Target, a cupin from Blautia (possibly one domain of the protein): MEKISLAKRSGFEVIHNSVGWRIAVHAYEEKTNGITAFTEWGVHEDSQEAFVLLKGKAWLALSEQGTDPGDYQLYALEKDGLYVVQEKEYHSIILAPGSQVLIMENLDMSNTRKKPVDPKVIQEIRDKLKR

Starting design, an 89-residue minibinder: DDDDDEEDSDESDEDERRVAQQVLKIVKEAEKNGDYSKAMKELKKILKKNPDLVFEIVQFLQKNGVSNFMIALVYLAAILIKLREEEDQ

The predicted pose of the binder on its target:
């Protein structure tokens, strides 16, 4: 068994690969996954992605499936929760300082796309997270 | 903790199969209802009590046609148990 350590990570890092899937960590880095980095939705056309809060605070923003993003929901991750984004769901992960989120996703991410977030949504979410 | 059992291997195999069937039920339910948080909570409870059975459980799930994603969730539960134990240290 491989030992996996969470100490002093920053940014995105793959920590385990297997056949067809991988495990990675988003560790807080403002430019990558902080609130000011929240400018684009990600979407996986043909795969799911799982999120687990490891440390600190994080939020998963989801928007409606479709040609373009629509209405959104914001979920504060709970320590014992497992959150699964479905195929074609627009999403973005936002971390507070000192936080870490583990993800599990398909190894082949070639069908991943990005779409800009409406500036109104950016501002609304920023306002919600200041509380 | 009854040491007078001369059929330990047969009882151990039945226990392993019972645990694997419990995991299969949890995973199938999660696939149907989408409540992965509940599934993860239940998986962690089972795997904490049966830390050496992860490989056998995965083989059982594979034989029962469980998707690679759901099998990966079982591995994820095992990883999270280890990570949480280290955090408490």
């Amino acid at each position: 068994m491989e030992k996996i350590s969470l100490a002093k990570r920053s940014g995105f890092e793959v920590i385990h690969n297997s056949v067809g899937w991988r495990i990675a960590v988003h560790a807080y880095e403002e430019k990558t996954n902080g609130i000011t980095a929240f400018t684009e939705w990600g979407v996986h056309e043909d795969s799911q992605e799982a999120f687990v809060l490891l440390k600190g605070k994080a939020w998963l923003a989801l928007s409606e499936q479709g040609t373009d993003p629509g209405d959104y929901q914001l979920y504060a991750l709970e320590k014992d929760g497992l959150y699964v984004v479905q195929e074609k769901e627009y999403h973005s992960i936002i971390l507070a300082p000192g936080s870490q989120v583990l993800i599990m996703e398909n190894l082949d991410m070639s069908n991943t796309r990005k779409k800009p977030v409406d500036p109104k949504v950016i501002q609304e979410i920023r306002d919600k997270l200041k509380r | 903790d009854d040491d007078d059992d001369e059929e330990d291997s047969d009882e151990s195999d039945e226990d392993e199969r019972r645990v694997a069937q419990q995991v299969l039920k949890i995973v199938k339910e999660a696939e149907k209802n989408g409540d992965y948080s509940k599934a993860m909570k239940e998986l962690k409870k089972i795997l904490k009590k049966n830390p050496d059975l992860v490989f056998e459980i995965v083989q059982f799930l594979q034989k029962n046609g469980v998707s690679n994603f759901m099998i990966a969730l079982v591995y994820l539960a095992a990883i999270l148990i280890k990570l949480r134990e280290e955090e408490d240290q």

The target site combined strands and loops. The strands offered a largely hydrophobic surface, including W21, I23, A50, V52, L54, V84, L102 and M104. Around it lay the N-terminal stretch from M1 to L6, the segment from I15 to V19, and a loop bearing L82. All structures and binding effects described here were computed, with each mutant judged by its modelled interface, and none was measured. The starting design, which served as the first lead, could not be placed reliably on the target.

## Step 1

The predicted effect of L73V+Y75M was negative. Both mutations trimmed side chains in binder helix 4 while keeping them hydrophobic. Neither this variant nor the starting design docked convincingly, so contacts could not explain the difference.

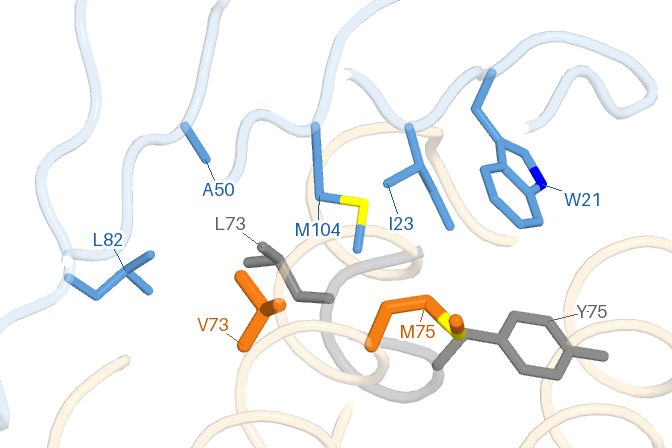
Binder mutations L73V+Y75M near target W21, I23 and M104, with old side chains gray, new ones orange and target residues blue. These views use one predicted model apiece and draw its polar contacts as dashes; the discussion ignores those that don't recur across predictions.

## Step 2

With F69Y+I79Q+R84Q, the modelled interface deteriorated. Two hydrophobic positions in helix 4 became more polar, and a third position lost its positive charge. The binder's placement remained uncertain, leaving the cause open, and the starting design was retained.

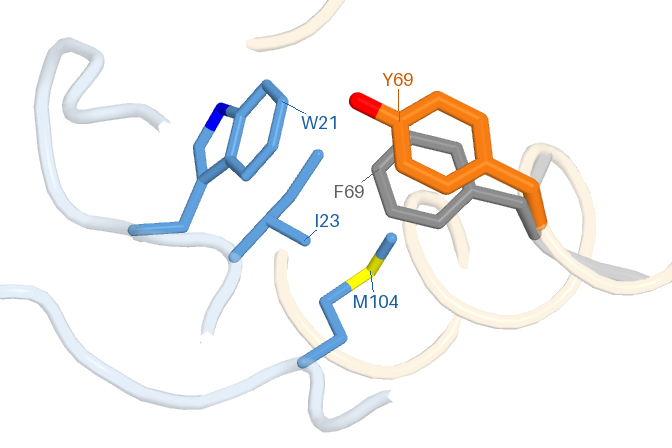
F69Y near target W21, I23 and M104, with the old binder laid onto the new pose.

## Step 3

V58Q+E86A improved the modelled interface and became the current lead. Neither Q58, in helix 3, nor A86, in helix 4, touched the target consistently, so direct contacts did not account for the gain. The binder did now have a defined pose, with helix 4 lying across the target's strands and helix 2 against target L82.

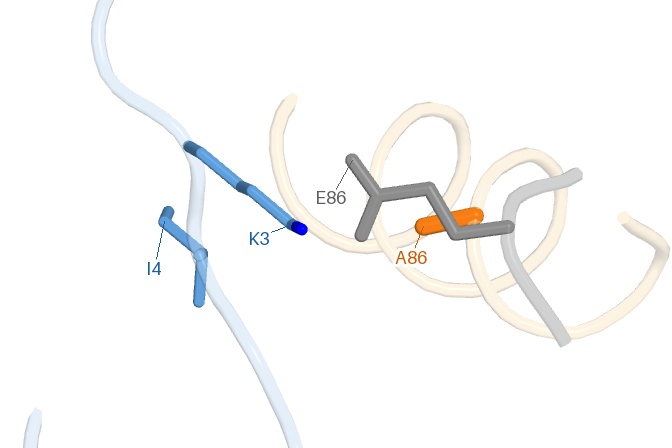
E86A beside target K3 and I4.

## Step 4

Y36L+L76V+L83Y had a negative predicted effect. In the current lead, binder Y36 rested on target L82 and V84, L76 on target M104, and L83 on target I4, L6 and L54. Shrinking the first two and enlarging the third may have spoiled the hydrophobic fit, as no reliable pose remained.

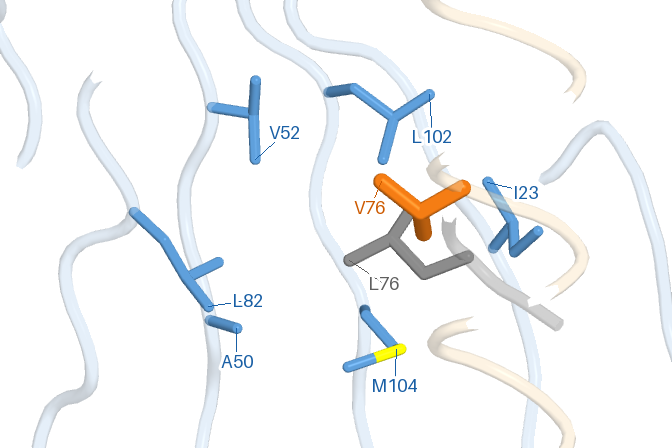
L76V with target I23, V52, L102 and M104.

## Step 5

The modelled interface deteriorated with L76T+R84P. Binder T76 kept the contact with target M104 and added L102, while binder N68 reached target G20 and W21. However, P84 lost the hydrogen bonds that R84 had made to the backbone of target L53 and K79. Threonine brought a hydroxyl to a nonpolar surface and proline tends to disrupt helices, so either could have been responsible.

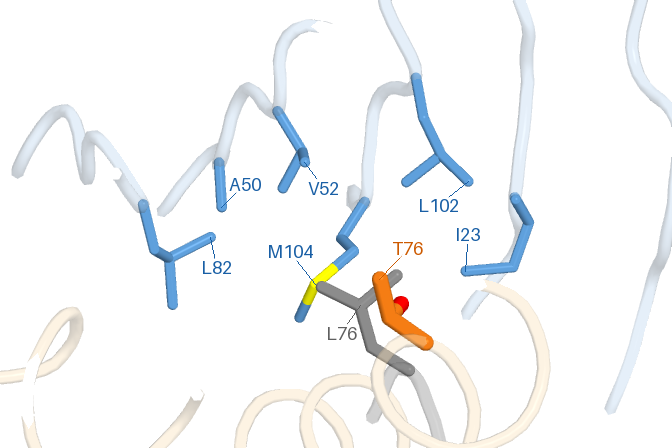
L76T with target I23, V52, L102 and M104.

## Step 6

For S37H+M40A+F69M, the predicted effect was strongly negative. In helix 2, binder S37 had hydrogen-bonded to the backbone of target L82, and M40 had packed against the same residue. Binder F69 had covered target Q48, E49, A50, V84 and M104. The variant no longer docked convincingly, perhaps because it lost a small hydroxyl, a long nonpolar side chain and an aromatic ring together.

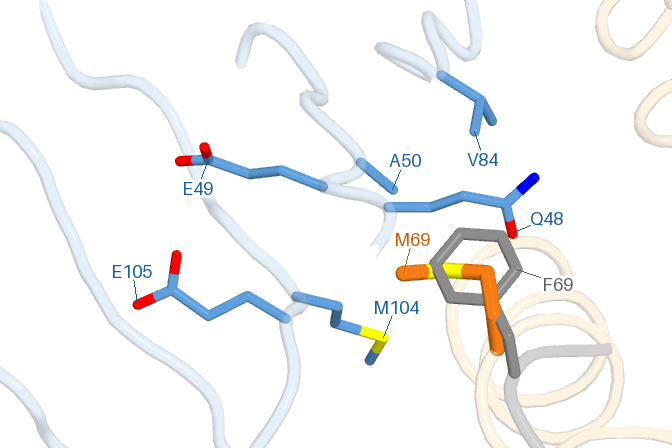
F69M among target Q48, A50, V84 and M104.

## Step 7

M40I+F69W+Y75Q also made the modelled interface deteriorate, and the pose became uncertain. Binder Y75 had lain against target H16 and W21, while M40 and F69 had made the contacts just described. Isoleucine and tryptophan preserved hydrophobicity but changed shape, which may have mattered, although their effects could not be separated from that of Y75Q.

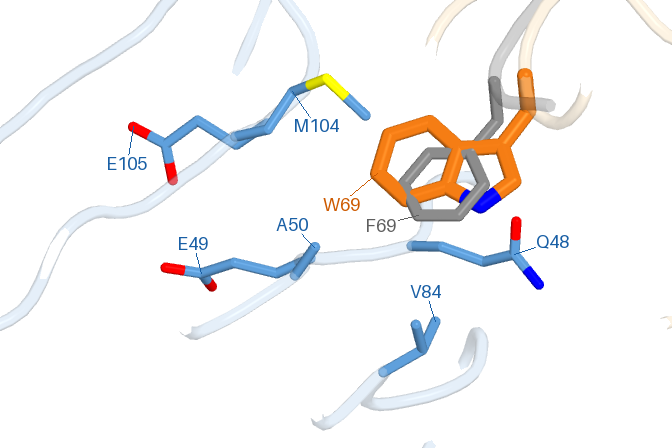
F69W among target Q48, A50, V84 and M104.

## Step 8

With S37T+L83I+R84E, the modelled interface improved greatly, and this variant became the current lead. Binder T37 preserved the hydrogen bond to the backbone of target L82, and I83 packed on target I4, L6 and L54 as leucine had. E84 made no lasting contact, showing that the arginine's hydrogen bonds were dispensable in this combination.

Elsewhere, binder Q58 and N68 settled against target V19, with N68 hydrogen-bonding to its backbone, while binder Y75 left target W21. The gain may have reflected this reseating, but no single mutation could be credited.

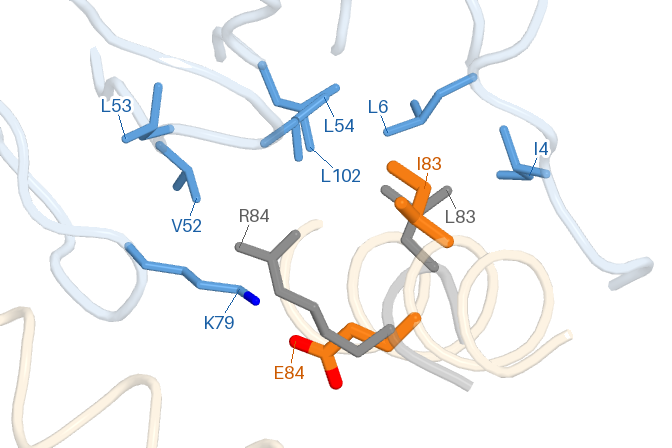
L83I+R84E with target I4, L6, L53, L54 and K79.

## Step 9

The predicted effect of M40L+N68K+D88N was negative. Binder L40 still packed on target L82, and loop position 88 stayed clear of the interface. K68, near the start of helix 4, only grazed target W21 and lost asparagine's hydrogen bond to V19. Binder Q58 and I71 also left target V19, a loss that plausibly outweighed the new contacts made by binder F69 and Y75.

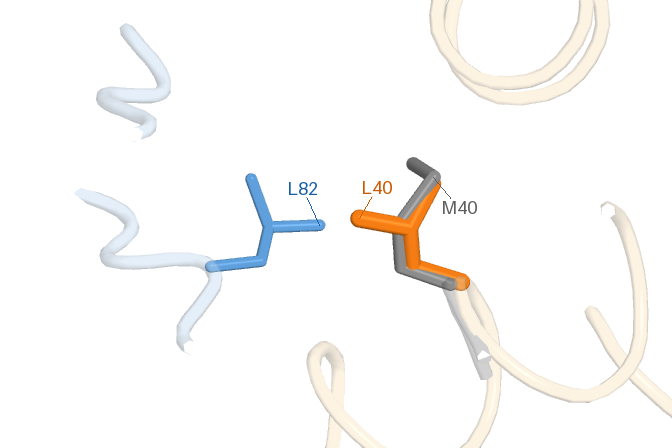
M40L beside target L82.

## Step 10

F69I+A86P+E87P caused the modelled interface to deteriorate sharply. Binder F69 had spanned target W21, Q48, V84 and M104, while A86 had brushed target K3, I4 and S5, and E87 had rested on target L6. No dependable pose survived. Isoleucine lacks the broad aromatic face, and consecutive prolines probably distorted the end of helix 4.

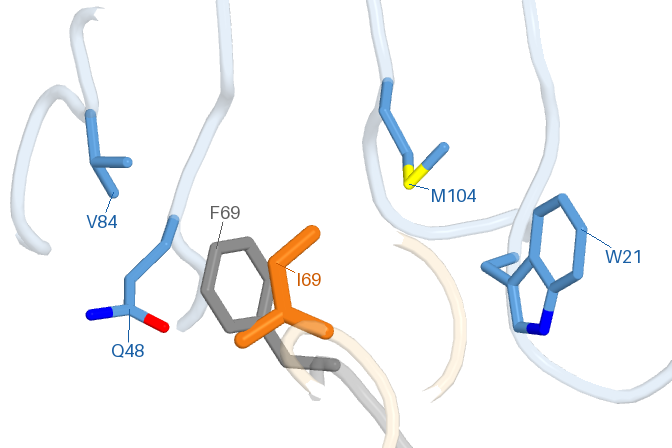
F69I among target W21, Q48, V84 and M104.

## Step 11

Y36E+Q58D+K82R gave a negative predicted effect. Binder E36 retained target V84 but lost L82, and D58 no longer reached target V19. Binder R82 kept lysine's main-chain hydrogen bond with target I4, while exchanging a bond to the backbone of M1 for one to E2. Binder N68 also lost its hold on target V19. Placing carboxylates near hydrophobic side chains may have been the cost.

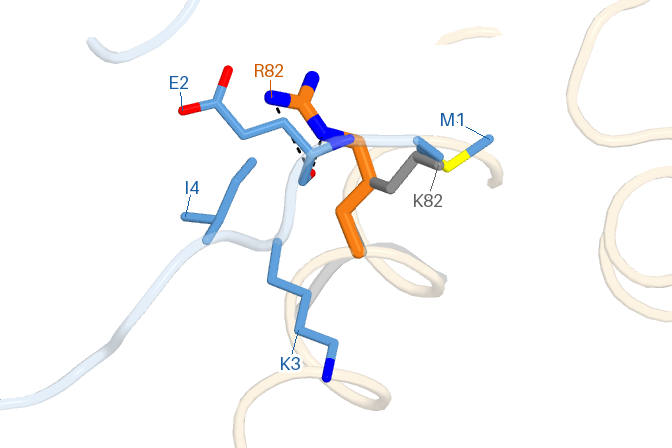
K82R beside target M1, E2, K3 and I4.

## Step 12

The modelled interface deteriorated severely with T37L+L80R, and the binder could no longer be placed reliably. Leucine removed the hydroxyl at position 37, which had hydrogen-bonded to the backbone of target L82. Arginine introduced a charge where binder L80 had packed on target V52 and L102. Either mismatch could have contributed.

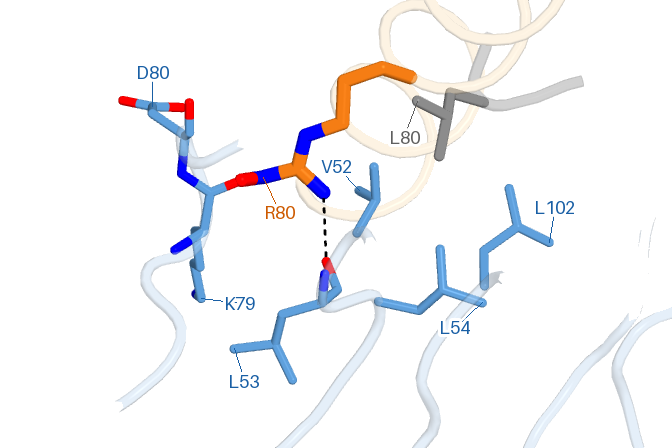
L80R near target V52, L54 and L102.

## Step 13

L73W+Y75L+L80M had a strongly negative predicted effect. Binder L73 had contacted target M104, Y75 had met target H16 and S18, and L80 had sat on target V52 and L102. All three replacements were hydrophobic, yet the pose became uncertain. Shape therefore seemed to matter as well, with crowding by the bulky tryptophan one possible cause.

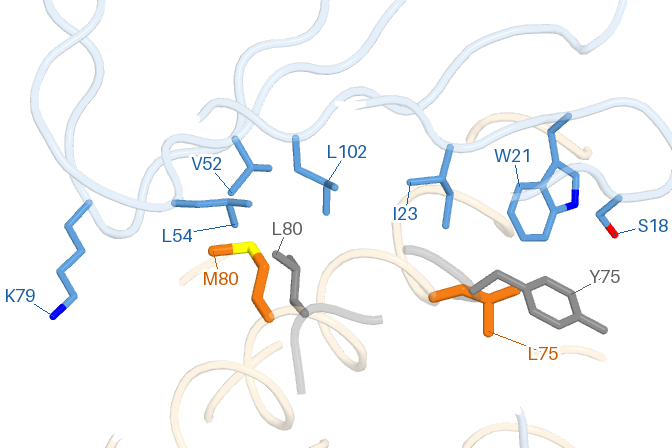
L80M+Y75L with target S18, W21, V52 and L102.

## Step 14

For F69G+L73E, the predicted effect was again strongly negative. These binder positions, a helical turn apart, had both packed on target M104. Glycine removed the ring and would tend to loosen the helix, while glutamate brought a charge to a nonpolar patch. The variant had no well-defined pose.

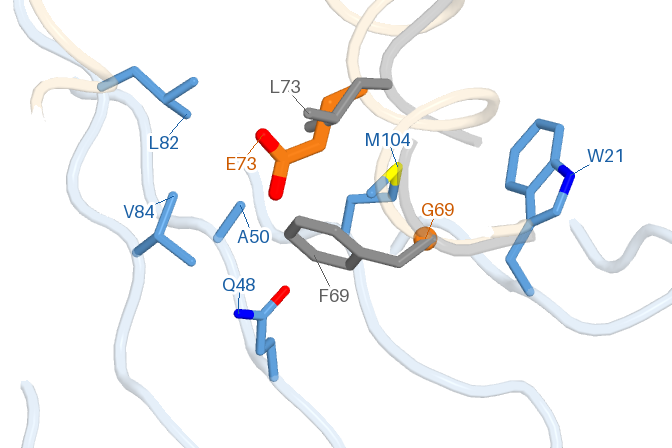
F69G+L73E near target W21, V84 and M104.

## Step 15

Y75A+I79V+K82S improved the modelled interface and was carried forward as the current lead. All three helix 4 side chains became smaller. Binder A75 only skimmed target H16, S18 and I23, whereas tyrosine had packed on the first two. V79 kept target H16 and I23, gave up M1 and I4, and gained L102. S82 touched less of the target's N-terminus than lysine had, but kept the main-chain hydrogen bond with I4 and bonded to the backbone of E2.

Binder Q58 traded its packing on target V19 for a hydrogen bond to S18, while binder F69 reached target A50 and binder A78 met target M1. Together, the smaller residues may have let the helix sit more snugly.

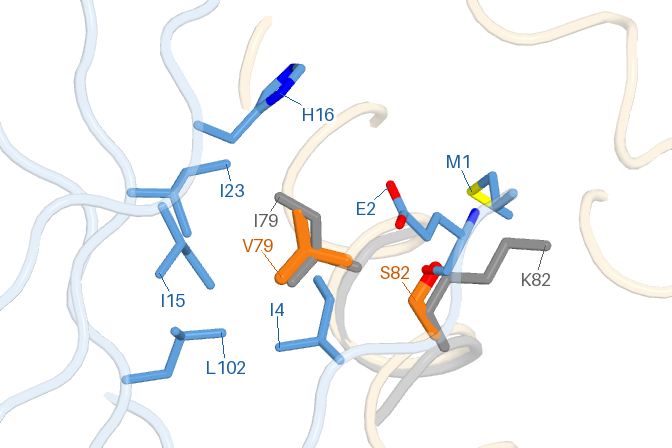
I79V+K82S with target E2, I4, H16, I23 and L102.

## Step 16

With A78F+I81Q, the modelled interface deteriorated markedly. Binder F78 packed on target M1 as alanine had, and position 81 made no lasting target contact in either form. Although binder L76 gained target M104, two hydrogen bonds disappeared: that of binder N68 to target V19, and that of binder S82 to target I4. The larger ring may have displaced helix 4, or glutamine may have disturbed the binder's own packing.

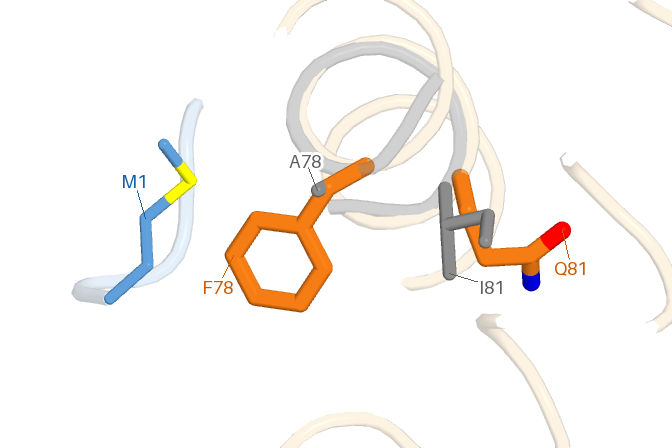
A78F+I81Q with target M1.

## Step 17

The predicted effect of Y36M+L76R+I83L was strongly negative, and the pose became unreliable. Binder Y36 had covered target L82 and V84, L76 had packed on target I23 and L102, and I83 on target I4, L6, L54 and L102. Leucine at 83 had supported a pose earlier, so the charge at 76 and the missing ring at 36 were likelier causes.

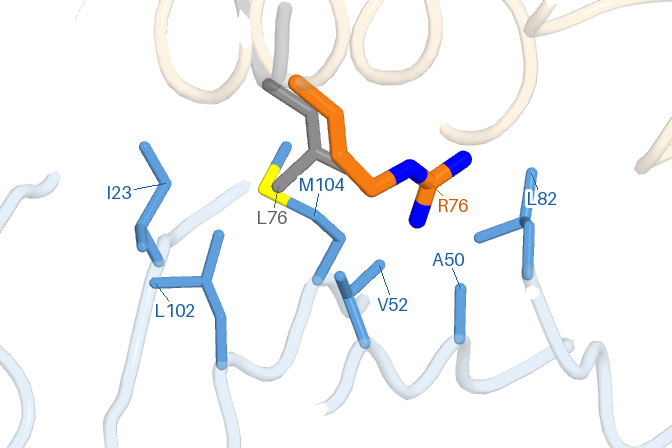
L76R with target I23, V52, L102 and M104.

## Step 18

F69G+L73A made the modelled interface deteriorate steeply, leaving no convincing pose. Binder F69 had contacted target W21, Q48, A50, V84 and M104, and L73 had shared M104. With alanine in place of the glutamate of step 14, the outcome was similar. This suggested that lost packing or glycine's flexibility could do the damage without any added charge.

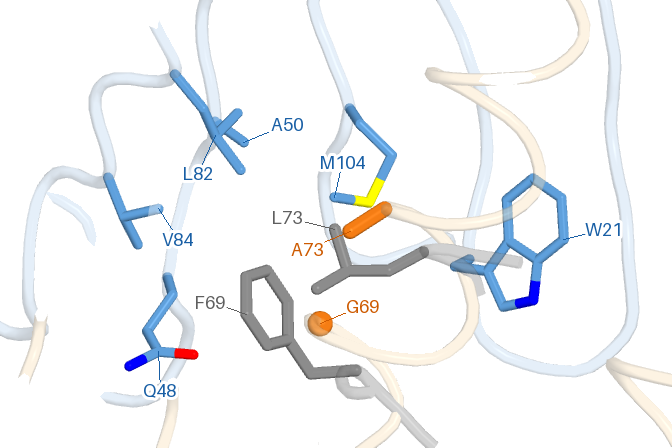
F69G+L73A near target W21, A50, V84 and M104.

## The final design

The best design overall came from step 15 and carried S37T+V58Q+Y75A+I79V+K82S+L83I+R84E+E86A. Its modelled interface was confidently placed and greatly improved over the start.

Final sequence: DDDDDEEDSDESDEDERRVAQQVLKIVKEAEKNGDYTKAMKELKKILKKNPDLVFEIQQFLQKNGVSNFMIALVALAAVLISIEEAEDQ

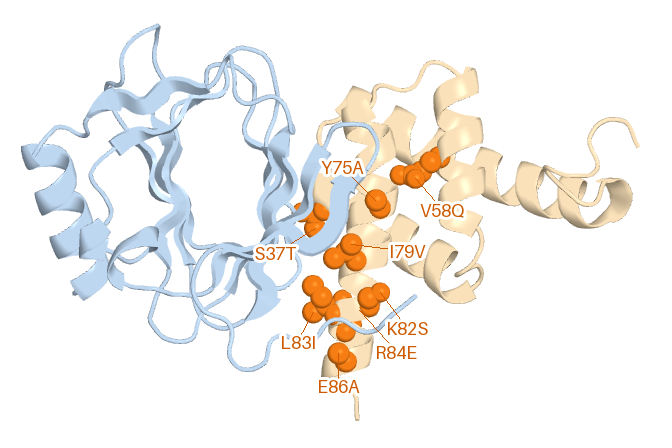
The final complex, with the target pale blue, the binder pale orange and side chains that differ from the start as orange spheres.

The predictions favored a helix presenting well-fitted hydrophobic side chains to the target's strands. Binder F69 supplied an aromatic ring among target W21, A50, V84 and M104. Leucines at 73, 76 and 80, with V79, covered target M104, I23, L102 and V52, and I83 met target I4, L6 and L54. On helix 2, binder Y36 and M40 provided nonpolar cover for target L82.

Around this core, the predictions favored neutral hydrogen-bonding residues: binder T37 at the backbone of target L82, N68 at that of V19, S82 at those of E2 and I4, and Q58 beside target S18. Small residues suited binder positions 75 and 78.

Features to avoid, on these predictions, were charges at 36, 73, 76 or 80, loss of phenylalanine at 69, extra bulk at 37, 73 or 78, and prolines in helix 4. Because every step combined mutations, these preferences remained inferences about individual positions.